# Shaping a minibinder for Helicobacter molybdopterin-guanine dinucleotide biosynthesis protein B

A lysine on a β-strand stands out at this site, offering a binder a backbone to pair with, a long side chain to lean against and a positive charge. It belongs to the target, molybdopterin-guanine dinucleotide biosynthesis protein B from Helicobacter.

Target sequence: MPKIVAFSGKSNSGKTTLICAIAEILRAEGKRVAIIKHDPKDKAEFDTQGKKDGKDSYKFSCVAQHVAVISPKKSVIFGFCDDRTPSTESISAYELREFHRALEFFNECDYIFIEGLKSLPYKRIIVARQELDRQYISYGIAIAMDLALQERVDKDMLGGLEILDLNNPREIIDFINKEC

Starting binder, 72 residues: GLFVYLVMPPSDDPEVQKLIGKMMEILQELIEMAENGEDDTPEFDEKLIELMDTHDELEKLLPHAMLFIAMN

A model of the two together, with the target as the first chain:
């Protein structure tokens, strides 16, 4: 069973850099790592796209097949286009279905790292670099902070979250192995 | 190996097509590196970050886009 850990934080908080850094270390140790990324900004951006979509009764039906050639030397890239569900929900039924399909694909991985999908109930590391966005604190079991930010933050605001060094990927891996 | 899967709604927006093209170029480079045994290098990591950053730009235009990556 893979260890599944999510990461949340503001745009440009260093989530992607951290995920890639810990994935590289784990892969160097022979671990199999998967990443799931779905972290759209907010409803305002989606509503703008929805205005374009409100007139579209047709779609480019990309019949993208799930094609996987798993070997030491080959990788398969495919795209999948699907009907969008008109919705004001934070995650659509289609998105949730594709997420669960991906979990089944990745069931032989040692780690699955999720960037985003804040509405899903996975153990979550909050990532903060320049400032702490209080909206994320309640979603996490730990917070990875830049050292400069740690010096400016009132630790009482963190509500007992474990504090990790954003610039120390090994510490974060050790935390994941212990707590996730 | 490297396995990448992109799920997105249909779009005829030229900016979306440009970002998809960029992602495919990055993926091609990542595949070449993995097949040459270079997937444990800083260059591979930088390209992986570039892929994920490009997907961030895609998500600004298509909020339902999802990216899945497996590496072993």
């Amino acid at each position: 069973m893979p260890k599944i850990v999510a990461f949340s934080g503001k745009s440009n908080s260093g989530k992607t850099t951290l995920i890639c850094a810990i994935a590289e270390i784990l892969r160097a140790e022979g671990k199999r790592v998967a990443i799931i990324k779905h972290d759209p900004k907010d409803k305002a951006e989606f509503d703008t796209q929805g205005k374009k979509d409100g007139k579209d009764s047709y779609k480019f039906s990309c019949v993208a097949q799930h094609v996987a050639v798993i070997s030491p030397k080959k990788s398969v890239i495919f795209g999948f286009c699907d009907d969008r569900t008109p919705s004001t929900e934070s995650i659509s039924a289609y998105e949730l279905r594709e997420f669960h399909r991906a979990l089944e694909f990745f069931n032989e991985c040692d780690y699955i790292f999720i960037e985003g999908l804040k509405s899903l109930p996975y153990k979550r590391i909050i990532v903060a670099r320049q400032e702490l966005d209080r909206q994320y604190i309640s979603y996490g079991i730990a917070i990875a902070m830049d050292l400069a930010l740690q010096e400016r933050v009132d630790k009482d605001m963190l509500g007992g979250l474990e504090i990790l060094d954003l610039n120390n990927p090994r510490e974060i891996i050790d935390f994941i192995n212990k707590e996730c | 190996g490297l396995f990448v899967y992109l799920v997105m709604p249909p779009s005829d927006d030229p900016e979306v097509q440009k970002l998809i093209g960029k992602m495919m170029e990055i993926l091609q480079e990542l595949i070449e590196m993995a097949e040459n045994g270079e997937d444990d290098t800083p260059e591979f990591d930088e390209k992986l970050i570039e892929l994920m950053d490009t997907h961030d730009e895609l998500e600004k235009l298509l909020p339902h886009a999802m990216l899945f990556i497996a590496m072993n």

Every structure and every effect on binding described here comes from computation, with no experiment behind it. Each step makes changes to the parent, the best binder so far. Target residues are always identified as such, and all others are the binder's.

## The first strand and its partners across the site

Step 1. What happens with F3->K in the first strand and E59->Q in the second helix?

Prediction: A large loss. In the parent, F3 rests against target F106, while E59 hydrogen-bonds to target H38 and the backbone of target D39. Lysine brings a charge to an aromatic contact, and glutamine removes one from a polar contact. Either could be costly, but the variant cannot be placed reliably on the target, so its contacts are unknown.

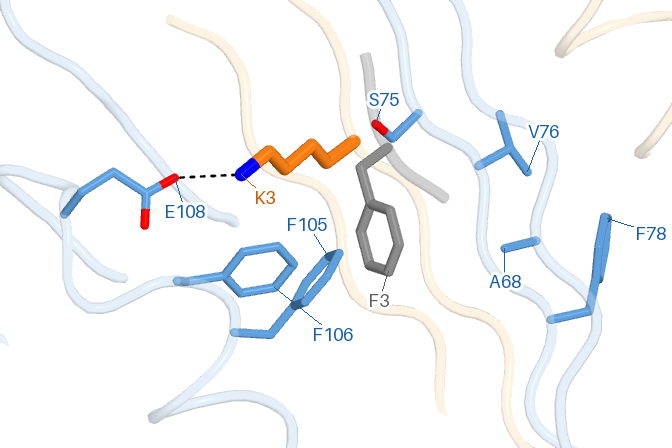
F3->K near target F78, F105 and F106, with the old side chain gray, the new one orange and target residues blue. Throughout, dashed lines are the polar contacts of just the one model drawn; the text follows the consensus of the predictions, so the two can differ.

Step 2. How does P9->Q, in a loop, fare with M66->N in the second strand?

Prediction: The pair comes out far behind. P9 lies against target R84, and M66 nestles among target H38, E95 and F99. No dependable model of the new complex emerges. Asparagine is shorter and more polar than methionine and may fill that space poorly, though the loss of a rigid proline could also matter.

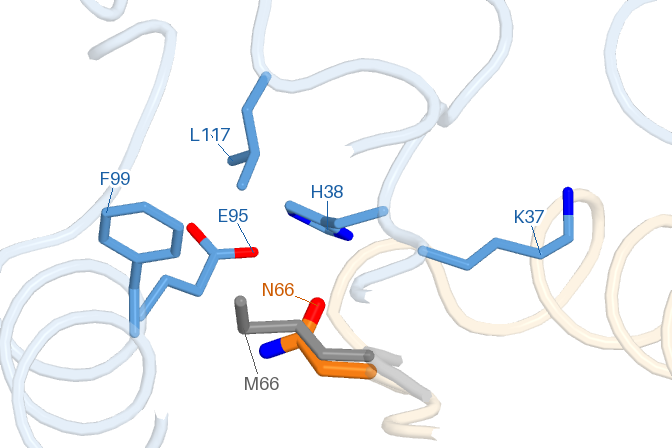
M66->N, overlaid on the parent's pose, beside target H38, E95 and F99.

Step 3. What about the loop change P10->I with E59->Y and K60->I in the second helix?

Prediction: The loss is large, and the binder's position becomes uncertain. In the parent, P10 only grazes target R84, and K60 lies along target K41. E59 has the most specific contacts of the three, hydrogen bonds to target H38 and D39 that a bulky tyrosine may fail to reproduce. Its share of the loss is not isolated.

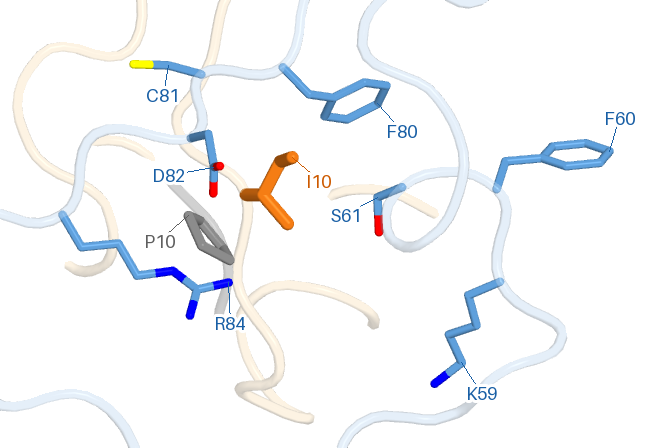
P10->I with target F60, F80 and R84.

Step 4. What do Y5->M in the first strand and D39->M in the loop between the helices do?

Prediction: They bring a large gain, and this variant becomes the parent. Y5 hydrogen-bonds to target H66 and E98 and touches target F78, whereas M5 settles against target A68. At binder position 39, the salt bridge to target R27 goes but the backbone hydrogen bond stays.

The binder also shifts. L2 and V4 now pair their backbones with target S71 and V69, and F3 reaches target I70. A slim, flexible methionine may let the first strand lie closer to the target's strand, repaying the lost polar contacts, although neither change is tested alone.

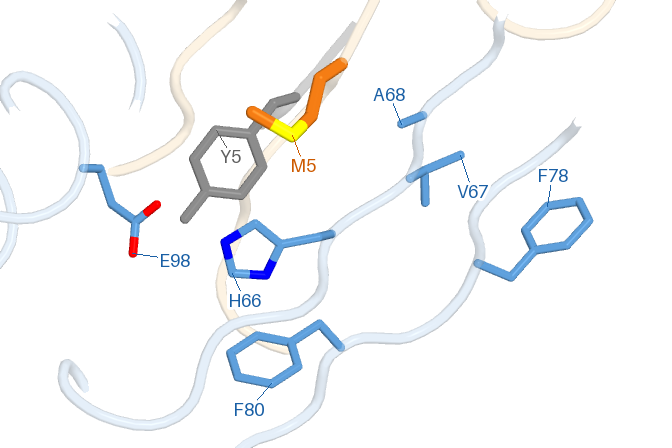
Y5->M among target H66, A68, F78 and E98.

Step 5. Where does L2->W in the first strand lead, together with the loop change H64->M?

Prediction: To a large loss. L2 pairs with target S71 through its backbone, while H64 touches target I91 and Y94 and makes a backbone hydrogen bond to the latter. Tryptophan might crowd the end of the strand, or methionine might stand in poorly for the histidine ring. Without a trustworthy pose, the cause stays open.

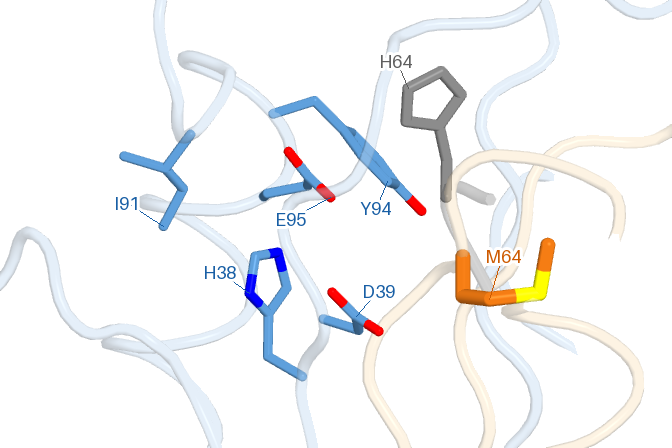
H64->M near target I91, Y94 and E95.

## The helices and the second strand

Step 6. How does the binder respond to L27->I in the first helix and D45->R in the second?

Prediction: It comes out ahead, and both changes are carried forward. D45 holds a negative charge close to target E24. R45 replaces that repulsion with a salt bridge and also lies against target C20. Position 27 goes from brushing target V69 to having no stable contact, and H64 moves from target I91 toward target E95, losing its backbone bond to target Y94. The charge reversal is the likeliest explanation, but it is not isolated.

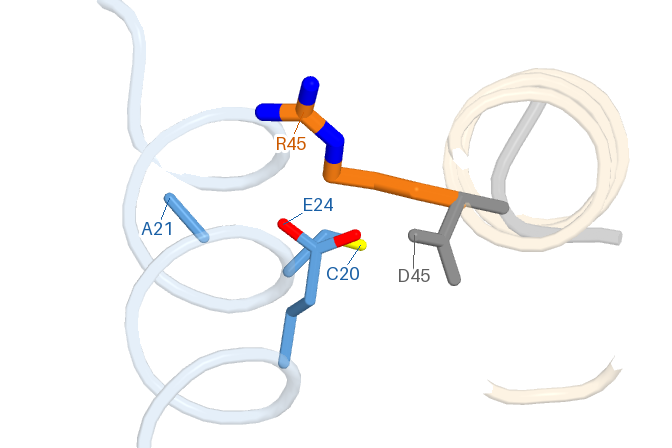
D45->R beside target C20, A21 and E24.

Step 7. What follows from H55->Y in the second helix and M66->H in the second strand?

Prediction: A large loss follows, with no clear placement on the target. In the parent, H55 leans on target K37, and M66 still sits among target H38, E95 and F99. A rigid, polar histidine may fit there less well than methionine, though the tyrosine could contribute too.

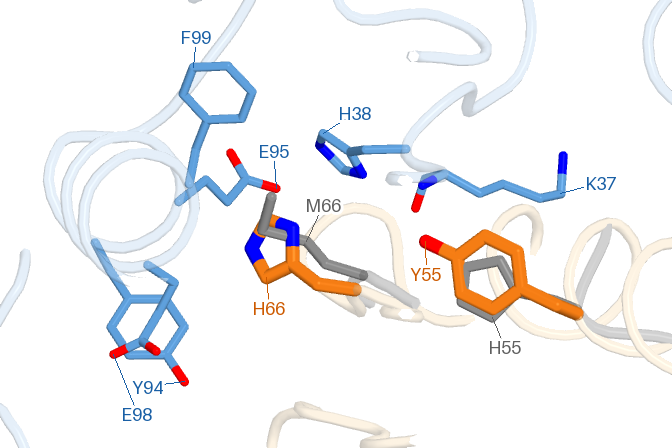
M66->H and H55->Y, overlaid on the parent's pose, with target K37, H38, E95 and F99.

Step 8. What if both strands change, with F3->Y and I69->T?

Prediction: The variant falls far behind. F3 contacts target F105 and F106, but Y3 lies against target K74 instead. T69 keeps the backbone bond to target I35. Elsewhere, M39 stops packing against target R27, while new contacts appear, including F44 with that arginine. Both changes add a hydroxyl near hydrophobic surface, where shedding water may be costly.

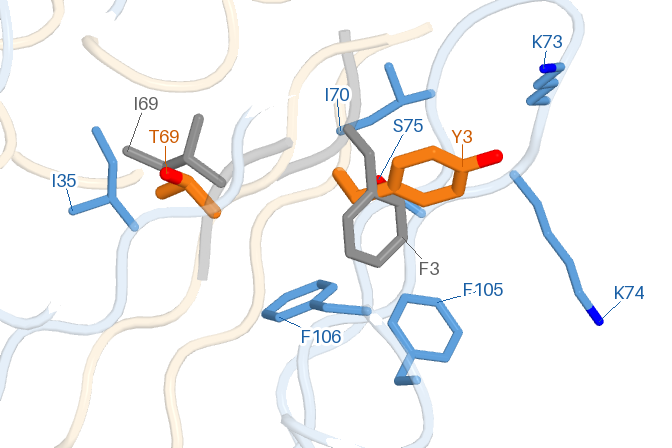
F3->Y and I69->T with target I35, K74, F105 and F106.

Step 9. How do I27->W in the first helix and M66->V compare with the parent?

Prediction: They come out far behind, and the complex cannot be modelled with confidence. I27 has no lasting target contact in the parent, so tryptophan might disturb the binder's own packing. Short, branched valine may also fail to reach target H38, E95 and F99 as M66 does.

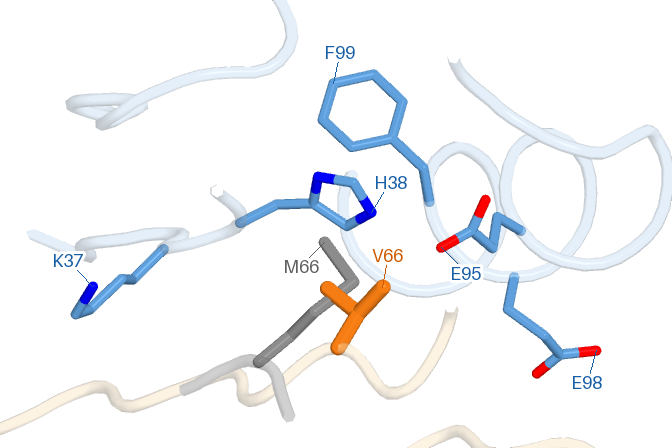
M66->V among target H38, E95 and F99.

Step 10. What is the effect of V4->I in the first strand with E59->W in the second helix?

Prediction: The result is a loss. Like V4, I4 only skims the target near its V69. W59 covers target H38, D39 and P40 but lacks glutamate's hydrogen bond to the backbone of target D39. A65 also loses its backbone bond to target H38, although H55 gains a hydrogen bond to target K37. This suggests that bulk is a poor substitute for polar bonds at this target loop.

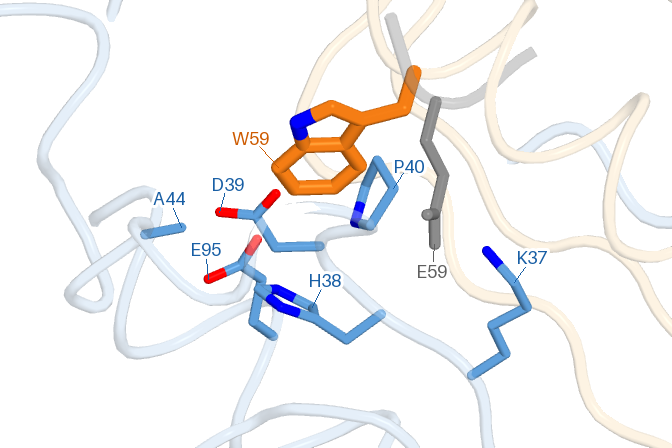
E59->W against target H38, D39 and P40.

Step 11. What comes of R45->K in the second helix and M71->G in the second strand?

Prediction: A large loss, leaving no reliable pose. R45 forms the salt bridge with target E24, which lysine could in principle retain. M71 pairs with the backbone of target V33 and nestles against target R27, V33 and I35. Glycine removes that side chain and tends to loosen strands, making it the more plausible cause, though an unproven one.

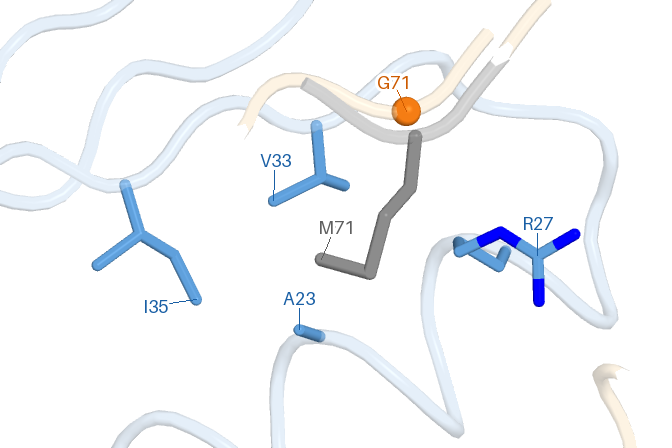
M71->G, overlaid on the parent's pose, with target R27, V33 and I35.

## The loops and their neighbours

Step 12. How does D40->V, between the helices, fare with I69->F in the second strand?

Prediction: The pair comes out behind. D40 makes a salt bridge with target R27, whereas V40 simply rests on target R27 and A28, and M39 loses its packing there. F69 keeps the backbone bond to target I35 and adds side-chain contact, while F3 and M5 pick up target I77. The added packing apparently fails to offset the lost charge pair or the cost of accommodating a larger ring.

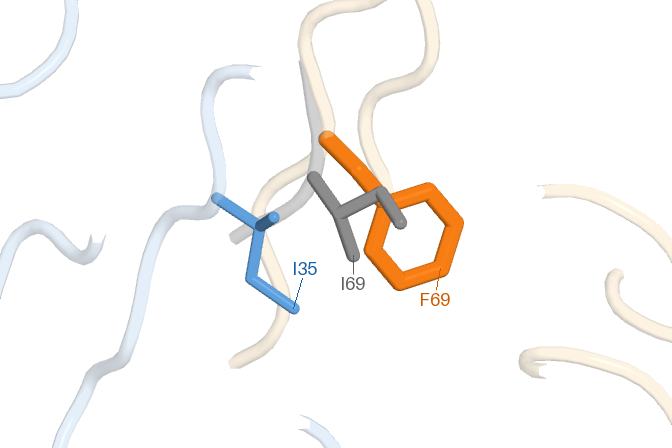
I69->F beside target I35.

Step 13. What happens when H55->Y is combined with the loop change A65->H?

Prediction: The loss is large, and no convincing complex emerges. In the parent, H55 touches target K37, and the backbone of A65 hydrogen-bonds to target H38. Histidine may be too big for this approach to the second strand. Tyrosine 55 is also suspect, having appeared in step 7, but it never comes alone.

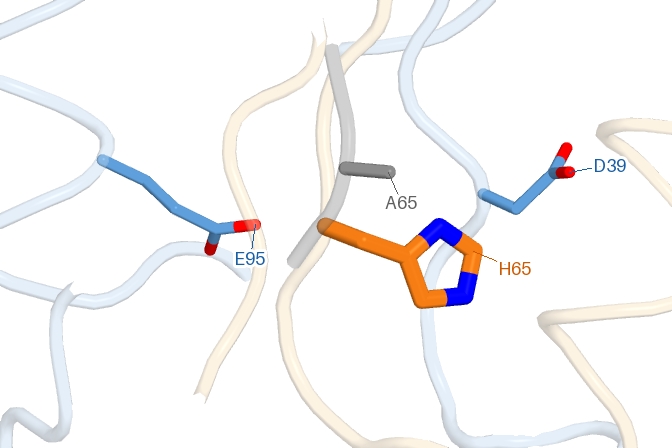
A65->H near target D39 and E95.

Step 14. What do D53->E, H55->F and K60->D, all in the second helix, amount to?

Prediction: A gain, and all three pass into the new parent. F55 lies against target K37 as H55 does, and its nonpolar ring may better suit the lysine's hydrocarbon stem. K60 has no stable contact, while D60 just reaches target K41, where a negative charge could help. E53 gives up the faint contact of D53 with target T16, and D40 now meets target A28. These small differences do not single out a cause.

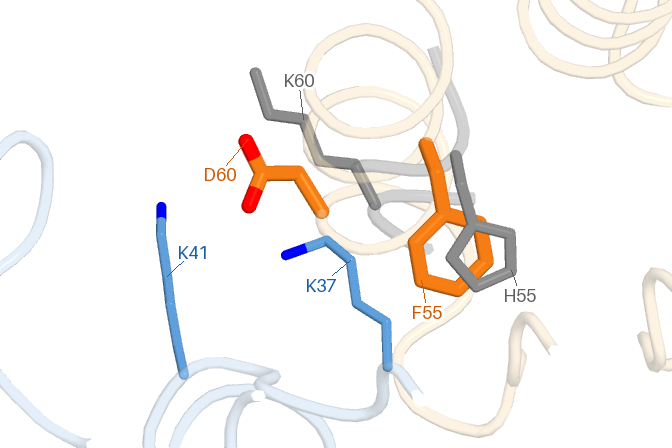
K60->D and H55->F with target K37 and K41.

Step 15. And what of F3->P in the first strand with D40->G between the helices?

Prediction: Essentially a tie, so the parent stays. F3 touches target I70, F105 and F106, of which P3 keeps only F105. L2 loses its backbone bond to target S71, and G40 merely brushes target A28, where D40 rests. New contacts, from M5 to target H66 and A102 and from P42 to target E24, may compensate. The phenylalanine ring is thus dispensable here, so its absence alone may not explain steps 1 and 8.

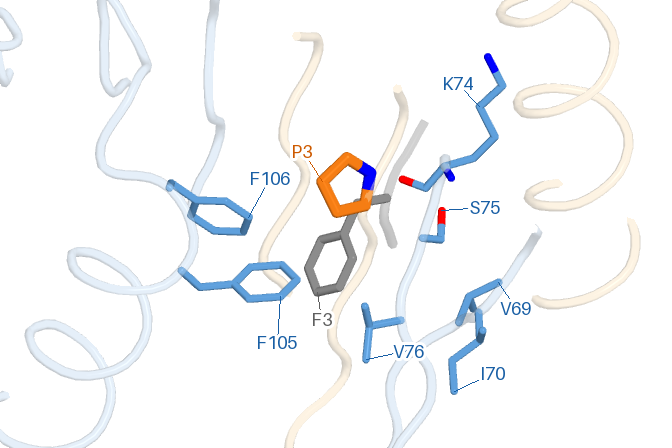
F3->P near target I70, F105 and F106.

## The whole interface

The best design is the one from step 14, which comes out far ahead of the start in the prediction and has a confidently modelled interface. It carries Y5->M, L27->I, D39->M, D45->R, D53->E, H55->F and K60->D.

Final sequence: GLFVMLVMPPSDDPEVQKLIGKMMEIIQELIEMAENGEMDTPEFREKLIELMETFDELEDLLPHAMLFIAMN

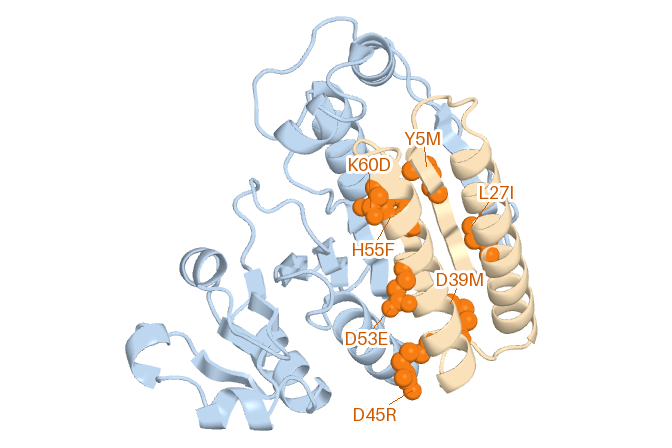
The final complex, with the target pale blue, the binder pale orange and side chains that differ from the start as orange spheres.

What does this target want from a binder? The predictions favor backbone pairing along two strands. Binder residues 2, 4, 6 and 8 pair with target S71, V69, V67 and Q65, while binder residues 67, 69 and 71 pair with target K37, I35 and V33. Nonpolar side chains support this frame: a flexible M5 on target A68, M66 by target H38 and F99, F68 against target I36, A102 and F106, and M71 on target V33 and I35.

Along the second helix, they favor complementary charges, with R45 facing target E24, D56 facing target K37 and perhaps D60 near target K41. The best design also sets F55 against target K37 and keeps E59 for hydrogen bonds to target H38 and D39.

Because changes always come in groups, the cautions are inferences. The predictions argue against replacing M66 or E59, reducing M71 to glycine, placing lysine or tyrosine at position 3 or tyrosine at 55, and leaving an acid at 45. Extra bulk that comes at the price of a hydrogen bond or salt bridge tends to accompany a predicted loss.